# Designing a minibinder for Four and a half LIM domains 3

Our target is Four and a half LIM domains 3 from Clupeocephala, a group of bony fishes. Its sequence, which may be only part of the protein, is: MPRSRMLEYDGAAWHEDCFLCSGCRKPIGSEAFVPDNRRFYCLACYEQQVAPRCSHCRKALTKGGLTYRGEVWHRDCFLCCGCGSALAGQTFTSQGERPYCVRCFSSLYAKKCAACNTPITGFGDGKYVSFEERQWHQPCFKCSRCSVSLIGSGFFPDRDQILCADCNSDD

We start from this 75-residue minibinder: MELHEPEPGYLEVVKILENGEAISLTFRIEERLSPSEIDRRLRERFGDRLSESDRQLAIRWLAYEMAQRPRYRSN

The predicted pose of the binder on its target:
């Protein structure tokens, strides 16, 4: 009567003492295991040594998550770098490989109107005026002294202001 | 790519394409698919829409959730 037991997996057979976890080197027996790149891992070793790790918390990704730019994240760990809100399933953008919600990206990186100091958003939809290194909303492009619109007319820069022809000639 | 459990006993891989369209594939945990069977299913559904690195990560996660068990045989 043979005394050794044989285990079968994927069309091959092993003696019990030869079917070992690659992590801890212990027999797997009939326990649950994960095959990976011609190695076998018990679940404990797979979680600890092989499973992908969240780029935020560095813990194993055992409950799923997402990938972004080749990195792995739990859904609750994929956070806006500005406000810390979860971005999974949300519209977001990035700057320098750092993800941001739309609101934080606008606040931190949108160009700001030189007159009202609020973000110029929707650059493709909302037209803006650009002069040198300054930008304005179209409604904000007006004489700093008298507030007449300068859209489509001549204007005169004066330090950090812009003036219409009349106000420029008064001083 | 997203990896999640849409309901108990099921696993899902979702890819959102650049045009906003979503492609997904759902597995039952009790299918106990091997890594090669998982790879075949992912290639058939997603093709080039999953990068090699994303496909390998999905396989590792799915294989963990569908962990295998060897069977004893009679001598």
């Amino acid at each position: 009567m043979p005394r050794s037991r044989m285990l079968e997996y994927d069309g091959a057979a092993w003696h019990e003492d030869c079917f070992l976890c690659s992590g801890c080197r212990k027999p797997i027996g009939s326990e649950a295991f994960v095959p990976d790149n011609r190695r076998f891992y018990c679940l404990a070793c797979y979680e600890q040594q092989v499973a992908p790790r969240c780029s935020h918390c560095r813990k194993a990704l055992t409950k799923g998550g997402l990938t972004y730019r080749g990195e792995v994240w739990h859904r609750d760990c994929f956070l806006c770098c500005g406000c810390g809100s979860a971005l999974a399933g949300q519209t977001f953008t990035s700057q320098g490989e750092r993800p941001y919600c739309v609101r934080c990206f606008s606040s931190l990186y949108a160009k700001k109107c030189a007159a009202c100091n609020t973000p110029i958003t929707g650059f493709g939809d909302g037209k803006y005026v650009s002069f040198e290194e300054r930008q304005w909303h179209q409604p904000c492009f007006k004489c700093s002294r008298c507030s007449v619109s300068l859209i489509g007319s001549g204007f005169f820069p004066d330090r950090d202001q812009i003036l219409c022809a009349d106000c420029n000639s008064d001083d | 790519m997203e990896l999640h459990e849409p309901e108990p006993g099921y696993l899902e891989v979702v890819k959102i394409l650049e045009n906003g369209e979503a492609i997904s594939l759902t597995f039952r945990i009790e299918e106990r698919l091997s890594p090669s069977e998982i790879d075949r299913r992912l290639r058939e559904r997603f093709g080039d829409r999953l990068s090699e690195s994303d496909r390998q990560l999905a396989i590792r996660w799915l294989a963990y959730e569908m962990a295998q068990r060897p069977r004893y045989r009679s001598n």

The site is an extended surface. At one end, the binder's first strand pairs with the target's Gly65 and Thr67. In the middle, the binder's second helix lies against the target's Val34, Leu43 and Tyr46. Beyond that, the binder's tail runs past the target's Phe33 to the strand spanning Met6 to Glu8.

Every structure and binding effect here is computed rather than measured. Each step mutates the running best, initially the starting design.

## 1. M1S

M1S versus the running best: predicted to be far weaker. The binder's Met1 uses its backbone to hydrogen-bond with the target's Thr67, and with serine the complex has no reliable placement. Serine could make the same bonds, so the old contacts don't explain this. Perhaps methionine helps seat the strand.

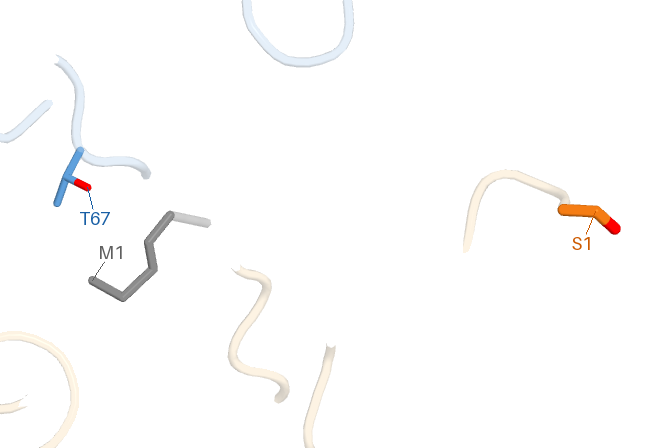
M1S beside the target's Thr67, with the variant laid onto the earlier pose, the old side chain gray, the new one orange and the target blue. Dashes in these pictures mark polar contacts in a single prediction; the description keeps to bonds found in a majority of the models.

## 2. R71K+R73I

With R71K+R73I in place, the binder is predicted to roughly match the running best. These tail positions keep their backbone hydrogen bonds, 71 to the target's Glu8 and 73 to its Met6. Isoleucine gives up Arg73's salt bridge with Glu8 and adds packing on the target's Leu7. Backbone pairing may matter more here than charge.

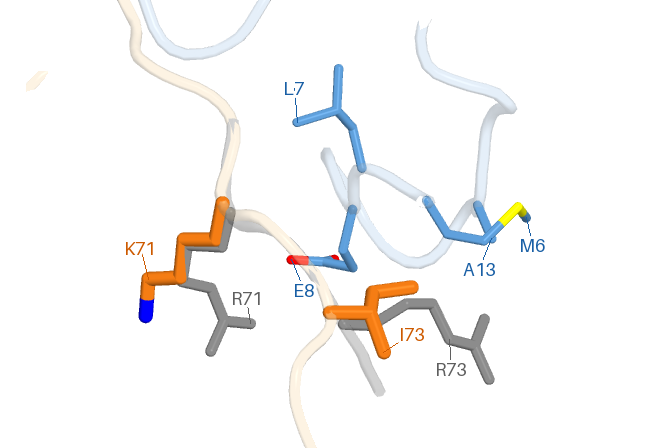
R71K+R73I with the target's Met6, Leu7, Glu8 and Ala13.

## 3. E65N

What E65N does to predicted binding is improve it. In the second helix, the binder's Glu65 only grazes the target's Thr62, whereas asparagine hydrogen-bonds to that residue's backbone. The binder's Trp61 gains a bond there too, and its Arg69 forms a salt bridge with the target's Glu31. A short, neutral amide plausibly suits this stretch of backbone better than an acid. We carry E65N forward.

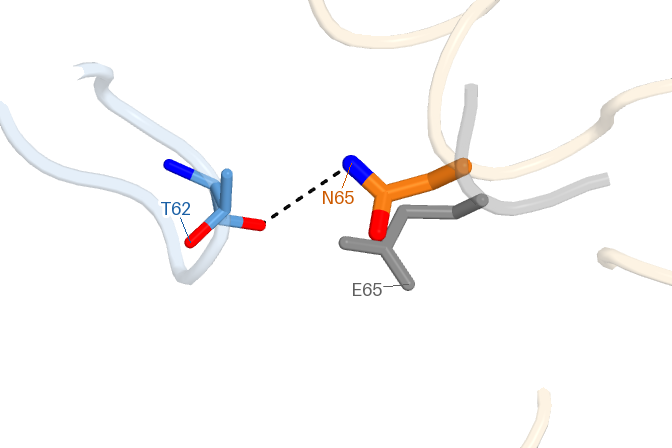
E65N beside the target's Thr62.

## 4. L3S+S34V

With L3S+S34V, the modelled binder holds the target far less firmly. Beforehand, the binder's Leu3 pairs backbone to backbone with the target's Gly65, and its loop residue Ser34 just brushes the target's Tyr9. Afterwards, no dependable pose emerges. Losing leucine may unsettle the first strand, but we cannot separate the two mutations.

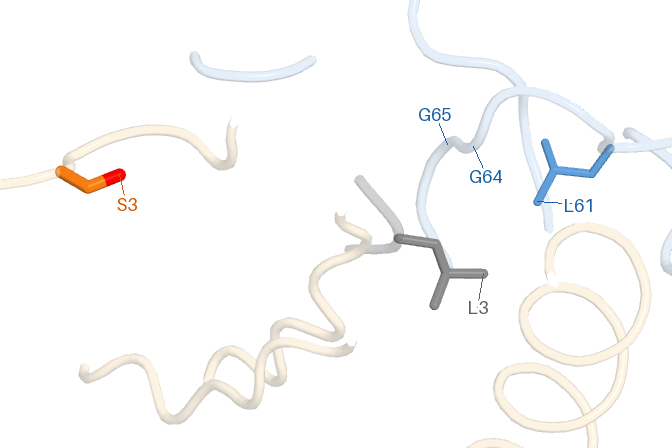
L3S near the target's Leu61, Gly64 and Gly65, with the variant laid onto the earlier pose.

## 5. E2L

Set against the running best, E2L is predicted to be inferior. The binder's Glu2, in the first strand, forms a salt bridge with the target's Arg75. Leucine still rests against that arginine but cannot complement its charge, which probably explains the loss. A salt bridge gained between the binder's Arg60 and the target's Asp36 does not make up for it.

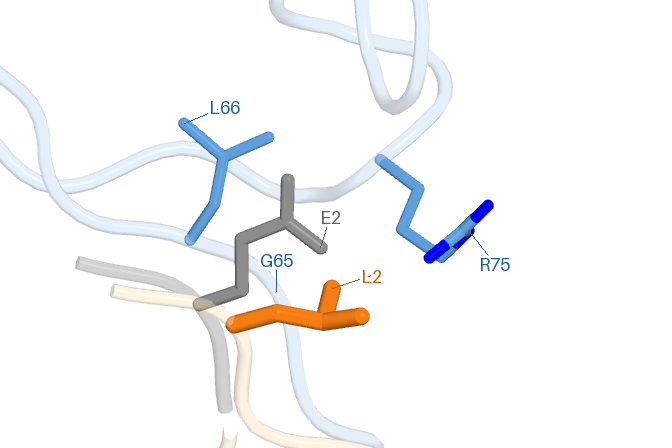
E2L with the target's Gly65, Leu66 and Arg75.

## 6. L57Y+R73Q

Relative to the running best, L57Y+R73Q leaves the predicted association about the same. In the second helix, tyrosine keeps Leu57's packing on the target's Pro52 and Val72 and also reaches its Thr67. In the tail, glutamine loses the salt bridge to the target's Glu8 but keeps the backbone bond to its Met6. Either both mutations are tolerated or their effects cancel.

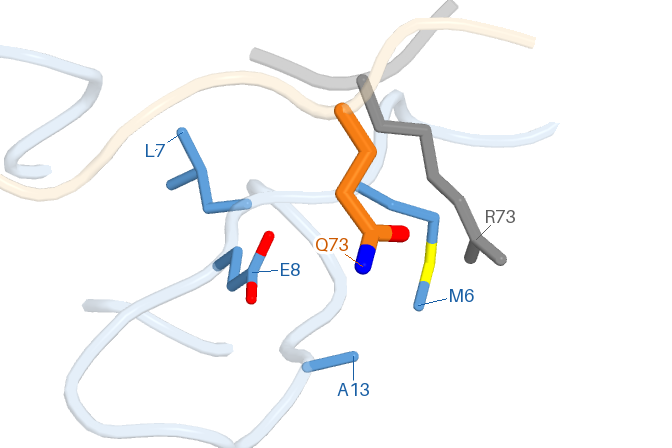
R73Q with the target's Met6, Leu7, Glu8 and Ala13.

## 7. P70H

P70H versus the running best: about equivalent in the prediction. The binder's Pro70 nestles against the target's Leu7, Phe19, Ser30 and Phe33, a largely hydrophobic patch. Histidine loses Ser30, keeps the rest and hydrogen-bonds to the backbone of the target's Glu8. Its ring appears to be an adequate substitute.

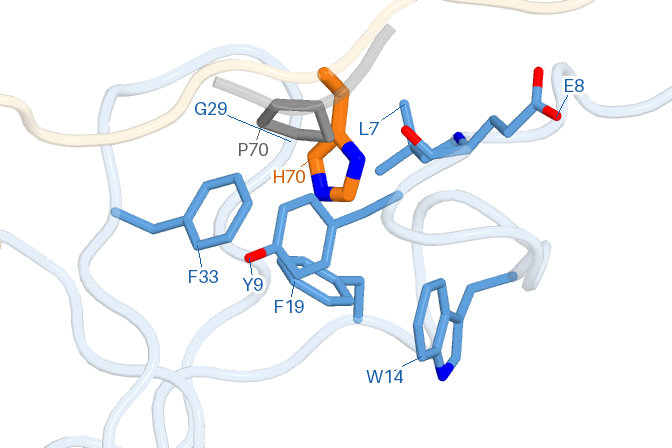
P70H among target residues including Leu7, Glu8, Phe19 and Phe33.

## 8. Y72R

With Y72R in place, the binder is expected to roughly match the running best. Tyr72, in the binder's tail, lies against the target's Arg5, Leu7, Glu16 and Ser30, and hydrogen-bonds to Glu16. Arginine keeps the Leu7 contact and makes a salt bridge with Glu16, but brings positive charge close to Arg5. Attraction and repulsion may balance out.

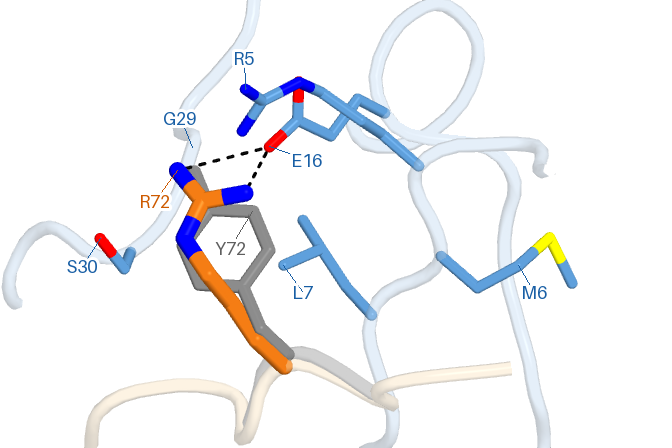
Y72R with target residues including Arg5, Leu7, Glu16 and Ser30.

## 9. H4N+N65R

What H4N+N65R does to computed binding is essentially nothing. In the first strand, His4 has no consistent target contact, while asparagine hydrogen-bonds to the target's Arg75. In the helix, arginine gives up Asn65's bond to the target's Thr62 backbone and only skims Thr62 and Lys63. The gain may offset the loss, though neither is tested alone.

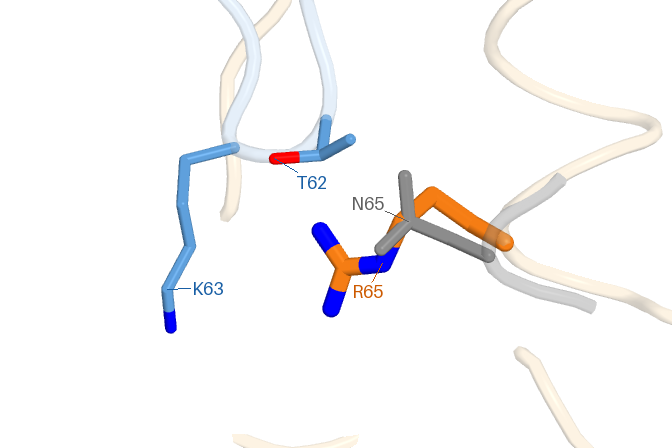
N65R beside the target's Thr62 and Lys63.

## 10. Q68L

With Q68L, the modelled binder holds the target more firmly. At the start of the tail, leucine keeps Gln68's backbone bond to the target's Phe33 but loses its packing on Phe33 and Tyr9, so the local contacts don't explain the gain. Elsewhere, the binder's Ser34 now hydrogen-bonds to the target's Asp10, and the binder's Pro35 packs on Tyr9. Leucine may let the interface settle differently. We carry Q68L forward.

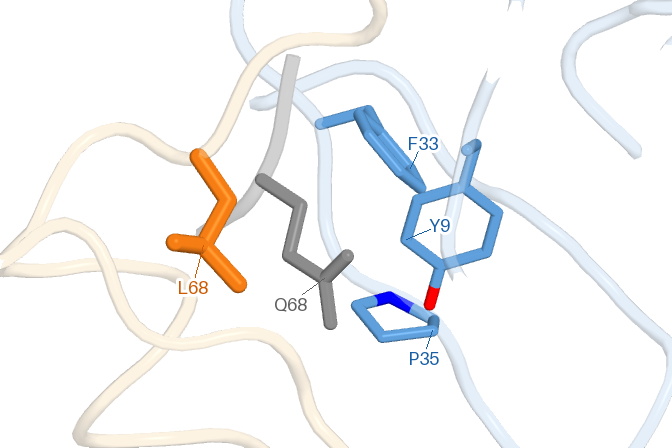
Q68L with the target's Tyr9, Phe33 and Pro35.

## 11. P70E

Set against the running best, P70E is predicted to be far inferior. Where the binder's proline packs on the target's Leu7, Phe19, Ser30 and Phe33, glutamate makes no lasting contact. The binder's Ser34 and Ser36 also lose their bonds to the target's Asp10. Since histidine is tolerated, the likely problem is the cost of burying a negative charge among hydrophobic side chains.

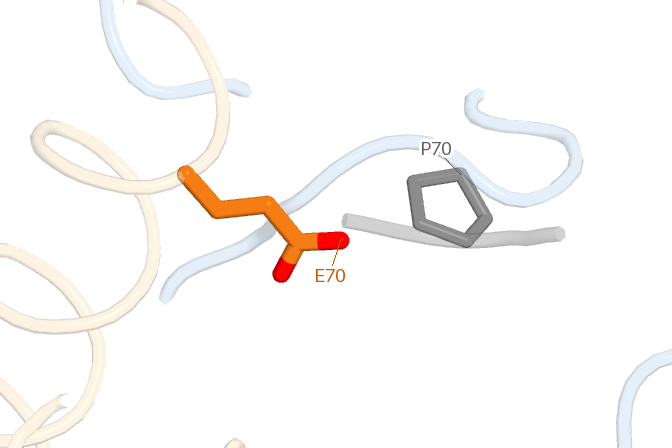
P70E, with the old binder laid onto the new pose and no target residue close enough to draw.

## 12. M1Y

Relative to the running best, M1Y weakens the predicted association. Tyrosine keeps Met1's backbone bonds to the target's Thr67 and adds packing on it. However, the binder's Asp54 loses its hydrogen bond and packing there, and its Trp61 loses the bond to the target's Thr62. The ring may crowd out Asp54. With serine also unfavorable, methionine seems to offer a useful mix of size and flexibility.

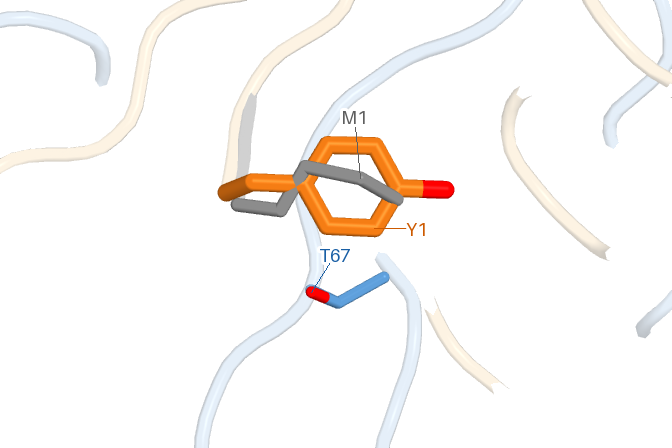
M1Y beside the target's Thr67.

## 13. L3I

L3I versus the running best: predicted to be weaker. Isoleucine preserves Leu3's backbone pairing with the target's Gly65 and adds packing on its Gly64. But the binder's Trp61 rearranges its contacts, and both it and Asn65 lose their bonds to the target's Thr62 backbone. Leucine's shape may help position the neighboring helix in a way its isomer cannot.

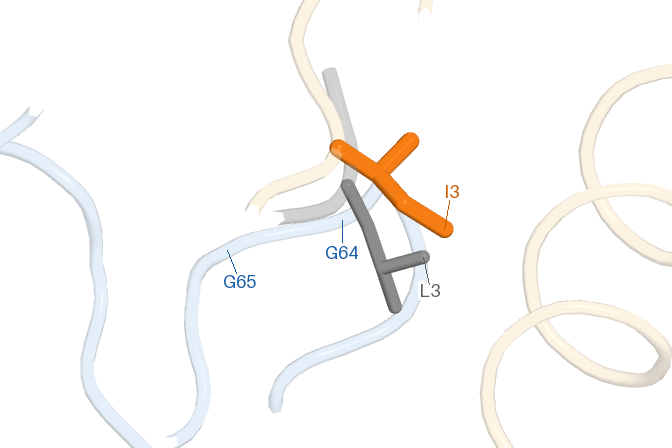
L3I with the target's Gly64 and Gly65.

## 14. P70A

With P70A in place, the binder is predicted to roughly match the running best. Alanine still touches the target's Leu7 and Phe19, though it lacks proline's contacts with Ser30 and Phe33. So the patch apparently need not be filled completely. Proline, histidine and alanine can all sit there uncharged, which glutamate is unlikely to do.

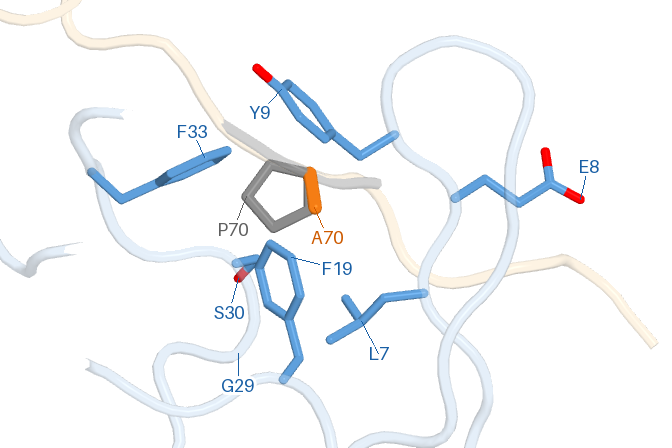
P70A among target residues including Leu7, Phe19, Ser30 and Phe33.

## 15. R73E

What R73E does to predicted binding is very little. Reversing this tail residue's charge removes the salt bridge with the target's Glu8, yet the backbone bond to Met6 and the packing on Met6 and Glu8 remain. This single mutation is our clearest evidence that the bridge is dispensable, perhaps because it is exposed to water.

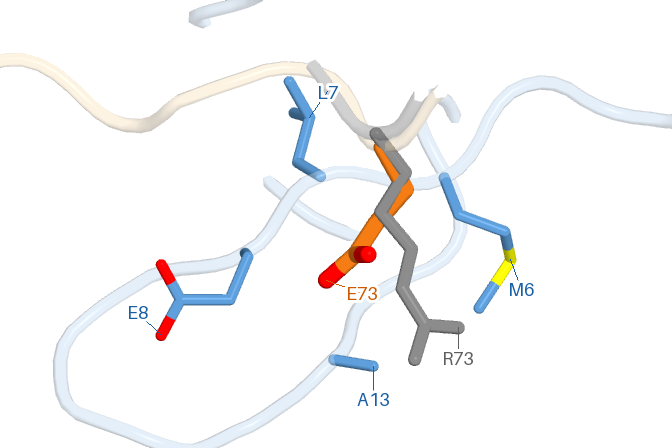
R73E with the target's Met6, Leu7, Glu8 and Ala13.

## 16. L3N+P35F

With L3N+P35F, the modelled binder holds the target less firmly. In the first helix, phenylalanine keeps the proline's packing on the target's Tyr9 and Pro35 and adds Phe33. Asparagine, however, loses Leu3's pairing with the target's Gly65, which the binder's Val14 takes over, and the binder's Met1 lets go of Thr67. This displaced strand points toward L3N, although we cannot rule out P35F.

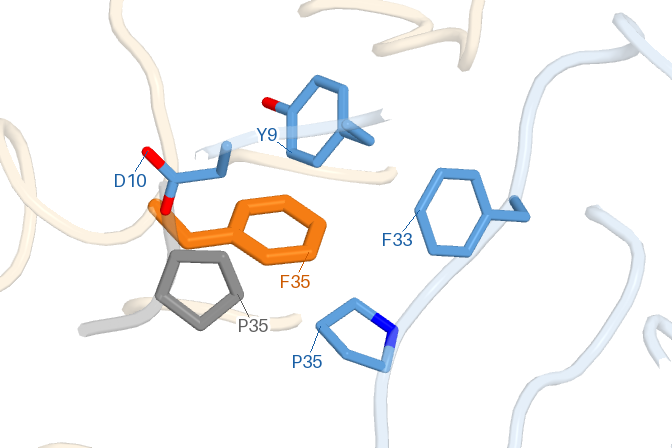
P35F with the target's Tyr9, Asp10, Phe33 and Pro35.

## 17. I29R+A63P

Set against the running best, I29R+A63P is predicted to be superior. The binder's loop position 29 makes no persistent target contact as either residue. In the second helix, position 63 packs on the target's Pro35 before and after. The notable gain is at the binder's Leu68, which now packs on the target's Phe33 and Pro35. Proline may bend the helix and reposition the tail, but neither mutation is isolated. We carry both forward.

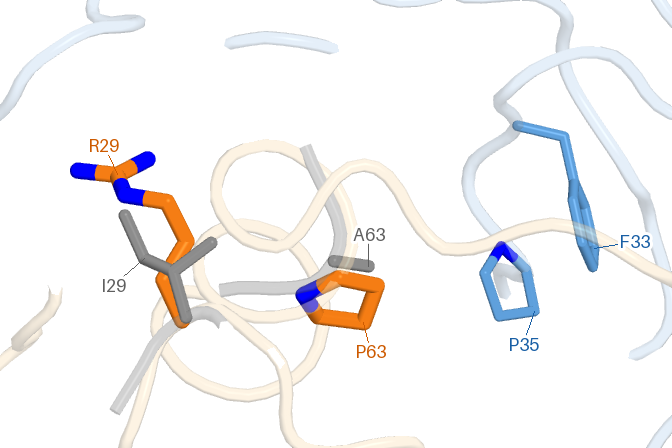
I29R+A63P, shown with the target's Phe33 and Pro35.

## 18. Y72L

Relative to the running best, Y72L leaves the predicted association about the same. Leucine keeps the tail's packing on the target's Arg5 and Leu7, while giving up Tyr72's hydrogen bonds to Arg5 and Glu16 and its contact with Ser30. Tyrosine, arginine and leucine all touch Leu7, which may be what counts here.

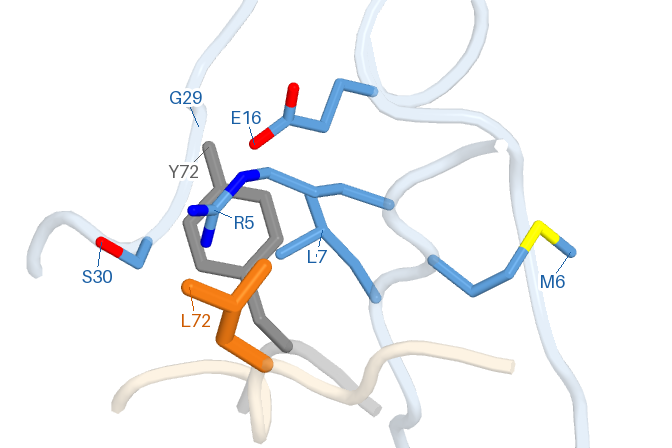
Y72L with target residues including Arg5, Leu7, Glu16 and Ser30.

## What this target wants

The overall best design comes from step 17 and carries I29R+A63P+E65N+Q68L. It has a confidently modelled interface and is predicted to bind far better than the start.

Its sequence is: MELHEPEPGYLEVVKILENGEAISLTFRREERLSPSEIDRRLRERFGDRLSESDRQLAIRWLPYNMALRPRYRSN

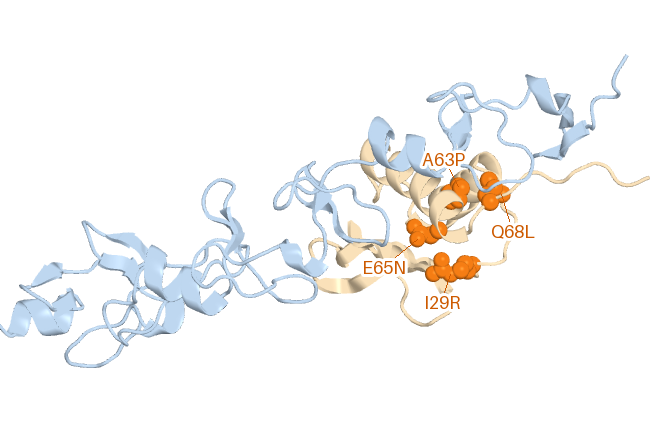
The whole final complex, with the target pale blue, the binder pale orange and the side chains that differ from the start as orange spheres.

The predictions favor preserving the binder's first strand: methionine at 1 by the target's Thr67, an acid at 2 for its Arg75, and leucine at 3 by its Gly65.

In the second helix, they favor asparagine over glutamate at 65, bonding to the target's Thr62 backbone alongside the binder's Trp61. Proline at 63 is favored together with arginine at 29. The binder's Asp54, Arg60 and Tyr64 contact the target's Thr67, Asp36 and Tyr46 respectively, though none of them is tested by mutation.

In the tail, the predictions favor leucine at 68 by the target's Phe33, and an uncharged residue at 70 against its Leu7 and Phe19. Positions 71 to 73 accept varied side chains, with the backbone pairing at 71 and 73 preserved.

They argue against an acid at 70, a hydrophobic replacement for Glu2, and changes to Met1 or Leu3, where even an added contact can come at the expense of hydrogen bonds nearby.